# Fitting a nanobody to a NifU family protein

How does a binder grip a site that mixes exposed backbone, acidic side chains and small nonpolar ones? Polar groups need partners when water is displaced, while nonpolar surfaces need a close fit. This is the problem posed by the SUF system NifU family Fe-S cluster assembly protein from a Gammaproteobacteria bacterium, where the site spans a strand and a helix.

Target sequence: MSAADTSLTDLYRQTVLSHSRHPHNRRRPQAYDHEAEGHNALCGDKIHVYLRLQDDVLADVAYEASGCAISLASASMMSDAVTGRTVAATRQSIDDFMAGLSGPETGKLEGELAALGGVRDYPSRIRCATLPWQALRAALDAVQETVTTE

Starting nanobody (VHH): QVQLQESGGGLVQAGGSLRLSCAASGRTSSILQMGWFRQAPGKEREFVATVSLIKGYTVYADFVKGRFTLSRDNAKNMVYLQMNSLKPEDTAVYYCGATSLSYRGKSESLFFYWGQGTQVTVSS

Predicted structure:
């Protein structure tokens, strides 16, 4: 094993650990327009995604989640990856992520998301990684409703 | 593994009623939403009605308004579609769908488990 291979493996592991221990955007937002929930019965993972859209852009992406480190890291990375993108670009990002983990295509994982690529070798962990993205797709497909917390 | 089994289809006169049932079995603890879709020959499968098993809300397709009622029995992992005032254009194979997502939407692609379908035929 070369020193370069070891360094990349360490970077990916550290990225997953950082996101799982300090998840970005993990909160119940004051206001949102779309929401969805998702469960993974195999691991017991749960997520609740909240979106606020402004001019066809994901202005805020937040979630509440519990479960394994992979699902938490995936949710954190997802929220970073899609905040500020248009709905259309976000749908493409969802398709690309799913293809990169569970489809016949390889190399679809962009940026920090590449750190999740190792789950391809562990079928049970693929569901952990995809759950936040499936919930995001459902939230985008949901009927818009403007909700504010009291 | 989740299995869905529809029942209650058949032949009925226009204006009549049918009640469809869908039983879920297997690993059902992850099912958060169930619903009904239908497909007439040569047409795409279309949404009929869905219910969240965790939130209780229902969503109906516009063409259903007032004629069909979706209900559920969570203890038995069953959903029911009561179809009244049936019309010939309601003739289709009716499919039960289930998903591990809960959302106020109707996208077929987000339902991950499907039954084999039950035929509903409405004669004039």
């Amino acid at each position: 094993m070369s020193a370069a291979d070891t360094s990349l493996t360490d970077l990916y592991r550290q990225t997953v650990l950082s996101h799982s221990r300090h998840p970005h955007n993990r909160r119940r937002p004051q206001a949102y327009d779309h929401e969805a929930e998702g469960h993974n019965a195999l691991c017991g993972d749960k997520i609740h995604v909240y979106l606020r859209l402004q001019d066809d852009v994901l202005a805020d992406v937040a979630y509440e989640a519990s479960g394994c480190a992979i699902s938490l890291a995936s949710a954190s990375m997802m929220s970073d990856a899609v905040t500020g993108r248009t709905v259309a670009a976000t749908r493409q990002s969802i398709d690309d992520f799913m293809a990169g983990l569970s489809g016949p295509e390889t190399g679809k994982l962009e940026g920090e998301l590449a750190a999740l690529g190792g789950v391809r070798d562990y079928p049970s962990r693929i569901r952990c990684a995809t759950l936040p993205w499936q919930a995001l797709r459902a939230a985008l497909d949901a009927v818009q409703e403007t909700v504010t917390t009291e | 593994q989740v299995q869905l089994q529809e029942s209650g289809g058949g032949l009925v006169q226009a204006g009549g009623s049918l009640r469809l049932s869908c039983a879920a079995s297997g690993r059902t603890s992850s099912i958060l939403q169930m619903g009904w879709f239908r497909q007439a020959p040569g047409k795409e499968r279309e949404f009929v009605a869905t219910v969240s098993l965790i939130k209780g809300y229902t969503v109906y397709a516009d063409f259903v308004k007032g004629r069909f009622t979706l209900s559920r029995d969570n203890a038995k992992n069953m959903v029911y579609l009561q179809m009244n005032s049936l019309k010939p254009e309601d003739t289709a194979v009716y499919y039960c769908g289930a998903t591990s997502l809960s959302y106020r939407g109707k996208s077929e692609s987000l339902f991950f488990y499907w039954g084999q379908g039950t035929q509903v035929t409405v004669s004039s």

All structures and outcomes here are computed, and none has been tested by experiment. Numbering runs sequentially along each chain and follows no antibody scheme.

At the start, the binder's CDR3 loop makes backbone hydrogen bonds from S100 and S102 to the target's strand at H39 and E37, and also lies against the helix around A138. CDR1 and CDR2 add contacts on the strand side. Each variant is built on the running best and compared with it.

## S30N

The binder's S30, in CDR1, rests against the target's loop residue A41. Would S30N hurt how this binder sticks to the target?

No, it is predicted to have no real effect. Asparagine touches A41 just as serine does, and an alanine side chain offers its amide no hydrogen bond. The starting design remains the running best.

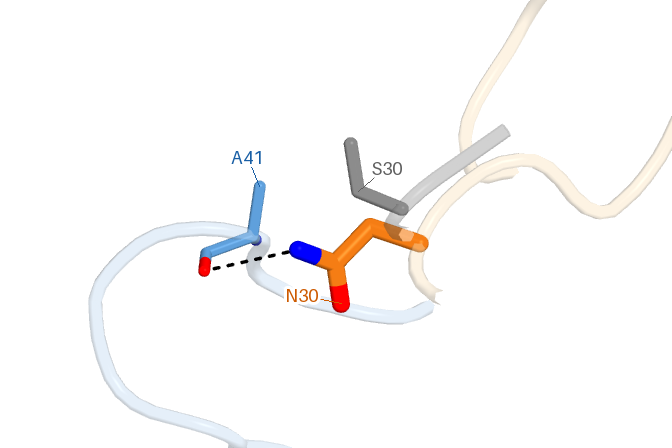
S30N beside the target's A41, with the old side chain gray, the new one orange and target residues blue. Each close-up shows one of several predicted models, with close polar atoms joined by dashes; the text counts only contacts that most of the models share.

## L101F

The binder's L101, in CDR3, packs against Q134 of the target's helix. Would the L101F variant bind better or worse than the running best?

Better, by prediction. F101 reaches the target's G38, L131, Q134 and A135, spanning strand and helix. Glycine and alanine leave room that a broad ring probably fills better than leucine can.

Elsewhere, the binder's L110 gains contact with the target's Q134, while K55 loses its salt bridge to the target's E37 and Y103 loses touch with the target's A36 and A142. L101F is carried forward.

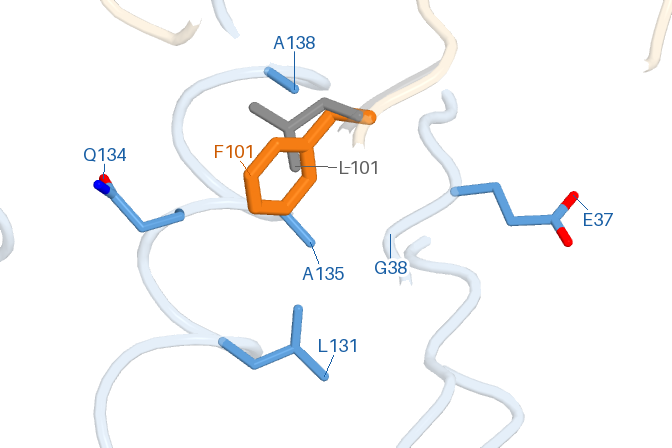
L101F with the target's E37, G38, L131, Q134, A135 and A138.

## Y57F and Y103F

The binder's Y57, in CDR2, has no steady target contact, while Y103, in CDR3, lies against the target's A138 and D141. Does removing both hydroxyls with Y57F and Y103F sacrifice binding strength?

No, predicted strength improves. F103 keeps the same partners, F57 still makes no lasting contact, and the binder's F101 now also reaches the target's A138. A plain ring may settle more easily against the helix with no hydroxyl to satisfy, but neither swap is tested alone, so the credit belongs to the pair. Both are kept.

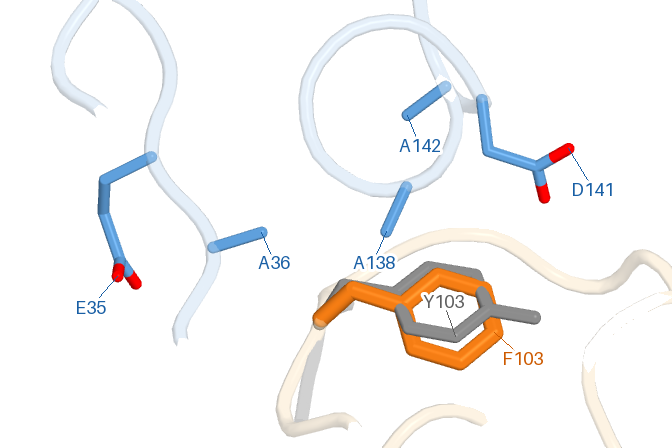
Y103F with the target's E35, A36, A138, D141 and A142.

## L32N and K106R

The binder's L32, in CDR1, covers the target's E37, G38 and H39. The backbone of K106, in CDR3, hydrogen-bonds to the target's D141. Is this a worse binder after L32N and K106R?

Yes, it is predicted to bind far worse, and no reliable pose emerges. Asparagine may be too polar to replace leucine over the strand. Arginine keeps the charge and could in principle make the same backbone bond, but its share of the loss is unknown. Both swaps are dropped.

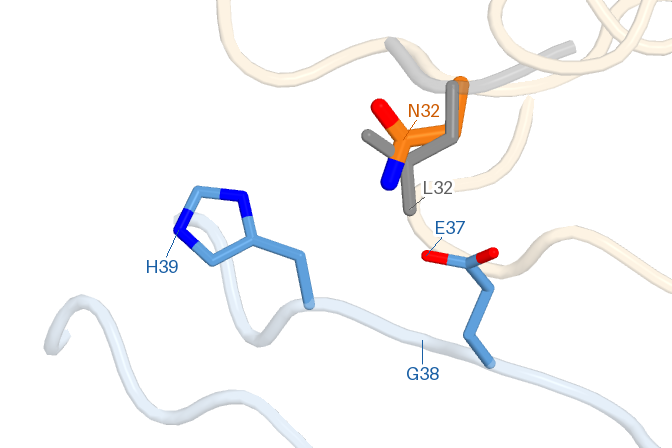
L32N beside the target's E37, G38 and H39.

## K55H and G105D

In the running best, the binder's CDR2 residue K55 forms a salt bridge with the target's E35 and a hydrogen bond with its H48. G105, in CDR3, only grazes the target's D141 and A142. Do K55H and G105D improve complementarity at the interface?

No, modelled binding worsens sharply, and the binder cannot be placed with confidence. Histidine is shorter than lysine and mostly neutral, while aspartate brings a negative charge near the target's D141 and restricts a flexible backbone. Either could be responsible, and neither is kept.

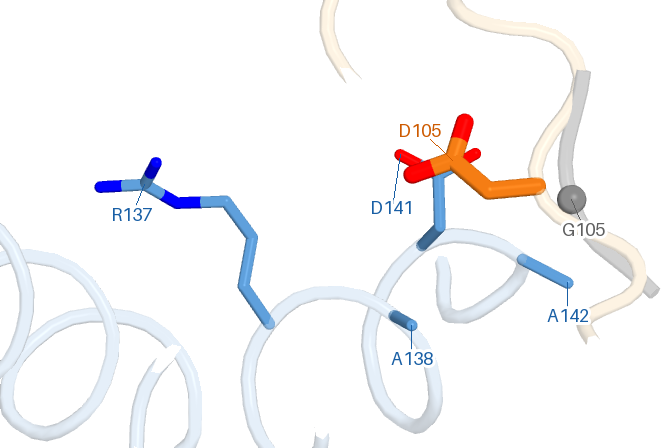
G105D, laid onto the earlier design's pose, near the target's R137, A138, D141 and A142.

## S100I

The binder's S100, in CDR3, pairs its backbone with that of the target's H39 and makes a further hydrogen bond to the same backbone. Does the S100I variant show enhanced affinity over the running best?

No, predicted affinity is comparable. I100 keeps the backbone pairing and trades the additional bond for packing against H39. The binder's S107 gains a hydrogen bond to the target's D141, and L110 gains contact with the target's R137 and D141. These changes seem to balance, suggesting that the backbone matters most at this position. Serine stays.

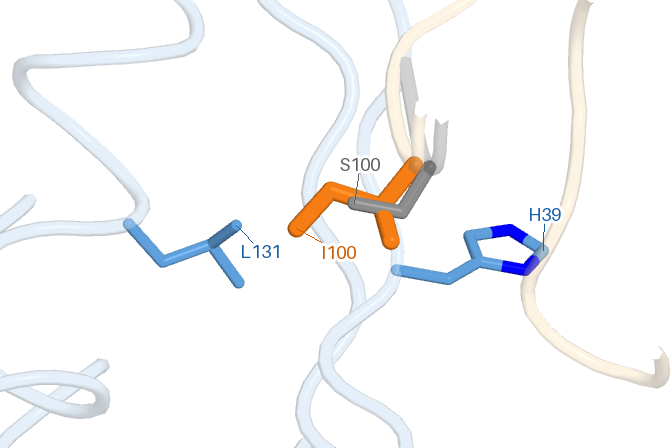
S100I with the target's H39 and L131.

## F103E and F112L

In the binder's CDR3, F103 sits against the target's A138 and D141, and F112 just brushes the target's Q134. Would F103E and F112L hurt the binder's hold?

Yes, they are predicted to hurt badly, leaving no trustworthy pose. Glutamate replaces a packed ring with a negative charge beside the target's D141, which is a plausible cause, although the effect of F112L cannot be separated from it. The running best stands.

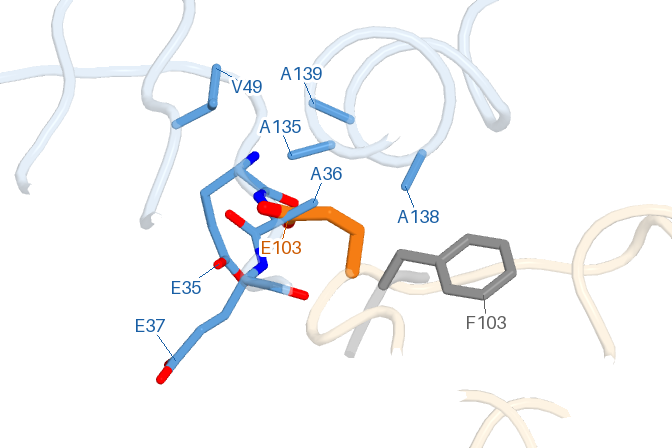
F103E, laid onto the earlier design's pose, among target residues including E35, E37, A135 and A138.

## S29D

The binder's S29, in CDR1, makes no steady contact with the target. Would the S29D variant bind better or worse than the running best?

Neither, as the prediction is about the same. D29 also stays clear of the target, so its charge probably remains in water. The swap is not adopted.

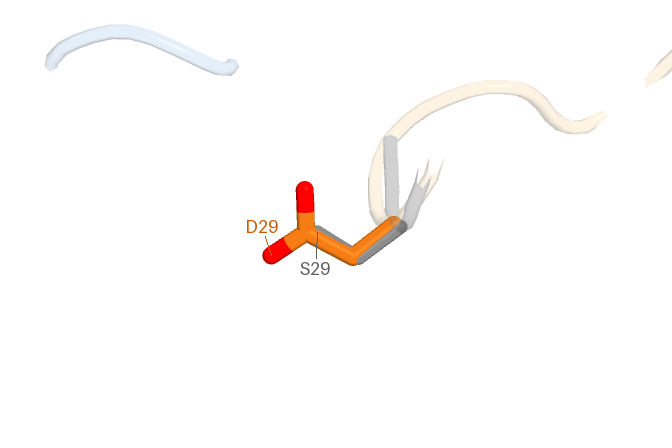
S29D, with no target residue close enough to be drawn.

## G105F and L110D

In the binder's CDR3, G105 lies at the fringe of the target's D141 and A142, and L110 packs against the target's A138. Do G105F and L110D sacrifice binding strength?

Yes, much of the predicted strength is lost, and the pose becomes uncertain. Aspartate is a poor partner for alanine's methyl group, and phenylalanine may crowd the loop. Both variants that replace G105 fare badly, but each carries a second swap, so a need for glycine is unproven. Neither change is retained.

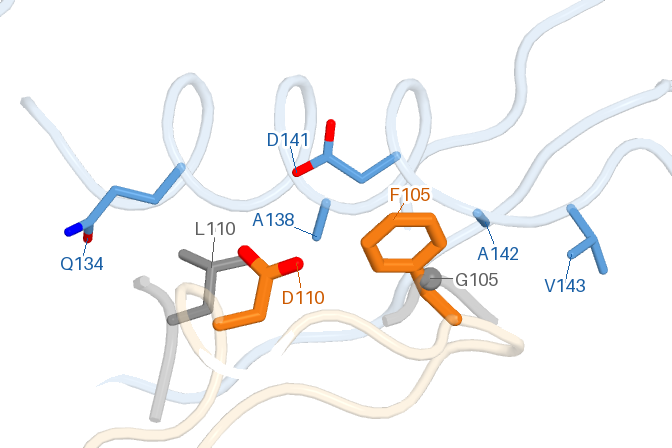
L110D and G105F with the target's Q134, A138, D141, A142 and V143.

## L32T and R104L

The binder's L32 lies across the target's E37, G38 and H39, while R104, in CDR3, has only glancing contact with the target's E35 and A142. Is this a worse binder after L32T and R104L?

Yes, far worse in the prediction, with no dependable placement on the target. Threonine probably covers less of the strand than leucine, and losing arginine removes a positive charge near an acidic surface. The two effects cannot be told apart, and the variant is set aside.

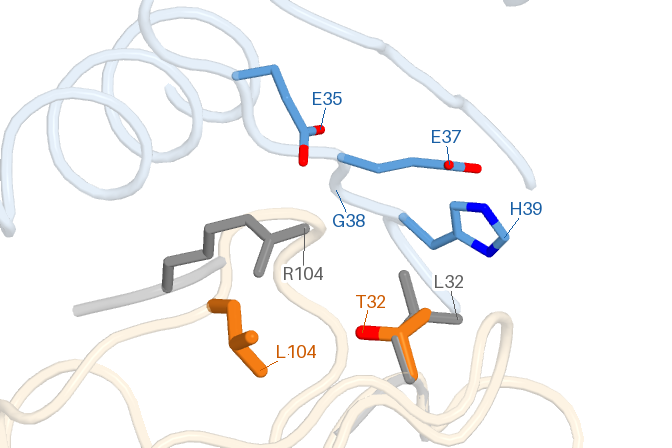
L32T and R104L, laid onto the earlier design's pose, with the target's E35, E37, G38 and H39.

## F112Q

The binder's F112, in CDR3, makes only slight contact with the target's Q134. Does F112Q improve the interface?

Yes, computed binding improves. Q112 has no steady target contact, so the contacts do not explain the gain. A polar side chain may suit this peripheral position, or may help the loop settle. F112Q joins the running best.

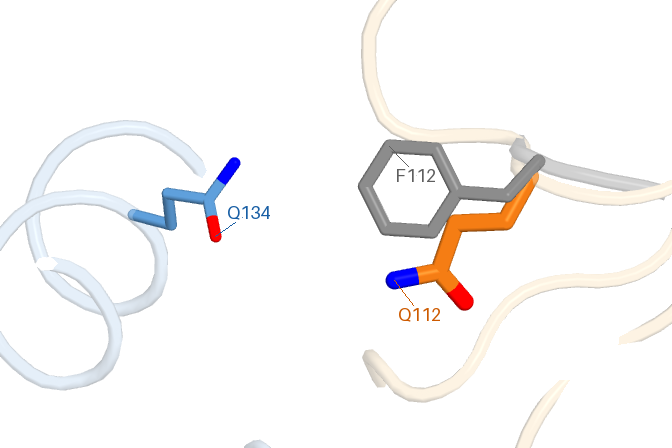
F112Q near the target's Q134.

## S107A

The binder's S107, in CDR3, hydrogen-bonds through its backbone to the target's D141. Does the S107A variant show enhanced affinity over the running best?

No, predicted affinity is diminished. A107 keeps the backbone bond, so no lost contact accounts for the drop. The serine hydroxyl may steady the loop or bond intermittently to D141, a partner it reaches in the starting design. Serine is retained.

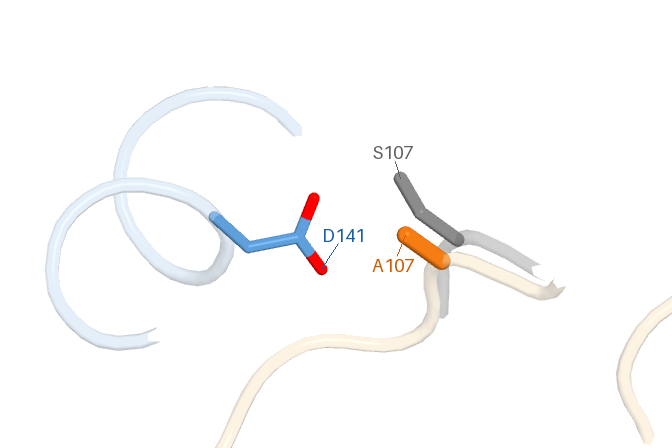
S107A beside the target's D141.

## L32S and R104W

The binder's L32 rests on the target's strand from E37 to H39, and R104 now only skims the target's A142. Would L32S and R104W hurt how the binder sticks?

Yes, a large loss is predicted, and no convincing pose is found. Asparagine, threonine and serine at position 32 all accompany severe losses, which suggests that a nonpolar cover matters there. Each comes with another swap, however, and here tryptophan adds bulk and removes a charge. Both swaps are discarded.

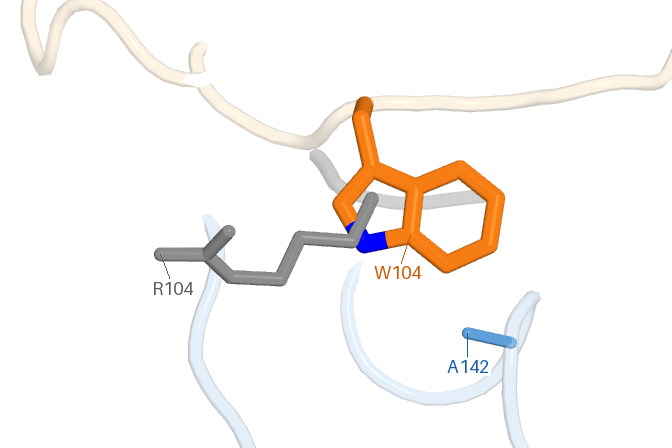
R104W, laid onto the earlier design's pose, near the target's A142.

## Q33N and F101L

The binder's Q33, in CDR1, has no lasting target contact, whereas F101 touches the target's G38, L131, Q134, A135 and A138. Would the variant with Q33N and F101L bind better or worse than the running best?

Far worse, by prediction, and its position on the target is unresolved. Giving up the ring presumably undoes the earlier gain. Yet the starting design docks with leucine here, so Q33N or the swaps adopted since may also contribute. The running best is unchanged.

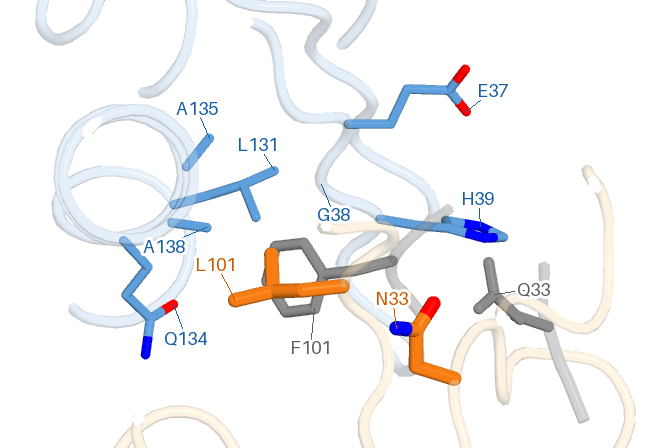
F101L and Q33N with target residues including G38, H39, L131, Q134, A135 and A138.

## L110S

The binder's L110, in CDR3, packs against A138 on the target's helix. Does L110S sacrifice binding strength?

Yes, predicted strength falls steeply. S110 scarcely reaches A138. This lone swap shows that the position matters, probably because leucine shields a nonpolar patch, and that reading also fits the loss in the L110D variant. Leucine stays.

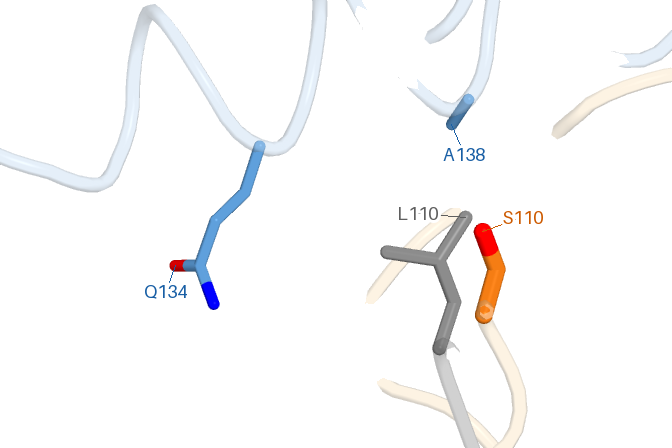
L110S with the target's Q134 and A138.

## What this target wants from a binder

The overall best design carries Y57F, L101F, Y103F and F112Q. It is predicted to bind far better than the start, with a confidently modelled interface.

Final sequence: QVQLQESGGGLVQAGGSLRLSCAASGRTSSILQMGWFRQAPGKEREFVATVSLIKGFTVYADFVKGRFTLSRDNAKNMVYLQMNSLKPEDTAVYYCGATSFSFRGKSESLFQYWGQGTQVTVSS

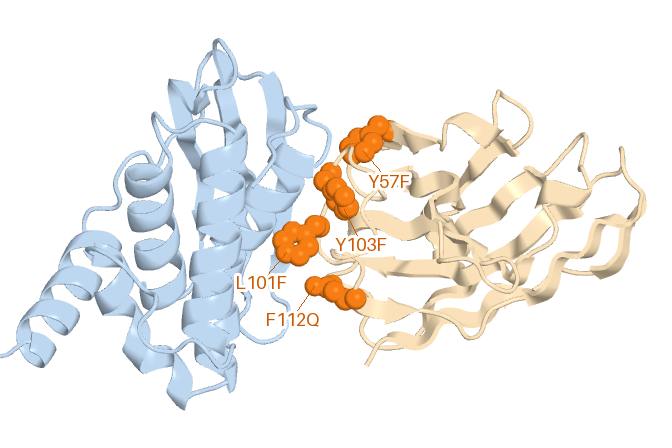
The whole final complex, with the target pale blue, the binder pale orange and side chains that differ from the start as orange spheres.

The predictions favor nonpolar packing around a set of backbone hydrogen bonds. The binder's S100 and S102 pair with the target's strand at H39 and E37, while the backbones of K106 and S107 hold the target's D141. Position 100 accepts serine or isoleucine, but 107 does better with serine than alanine.

Among the binder's side chains, the clearest preferences are phenylalanine at 101, bridging strand and helix, and leucine at 110, covering the target's A138. Paired swaps give less direct support for phenylalanine at 103 and leucine at 32. At the edges, glutamine is favored over phenylalanine at 112, while positions 29 and 30 tolerate the polar swaps tried.

The predictions argue against small or polar replacements for the binder's packing residues and, more tentatively, against acidic side chains near the target's D141.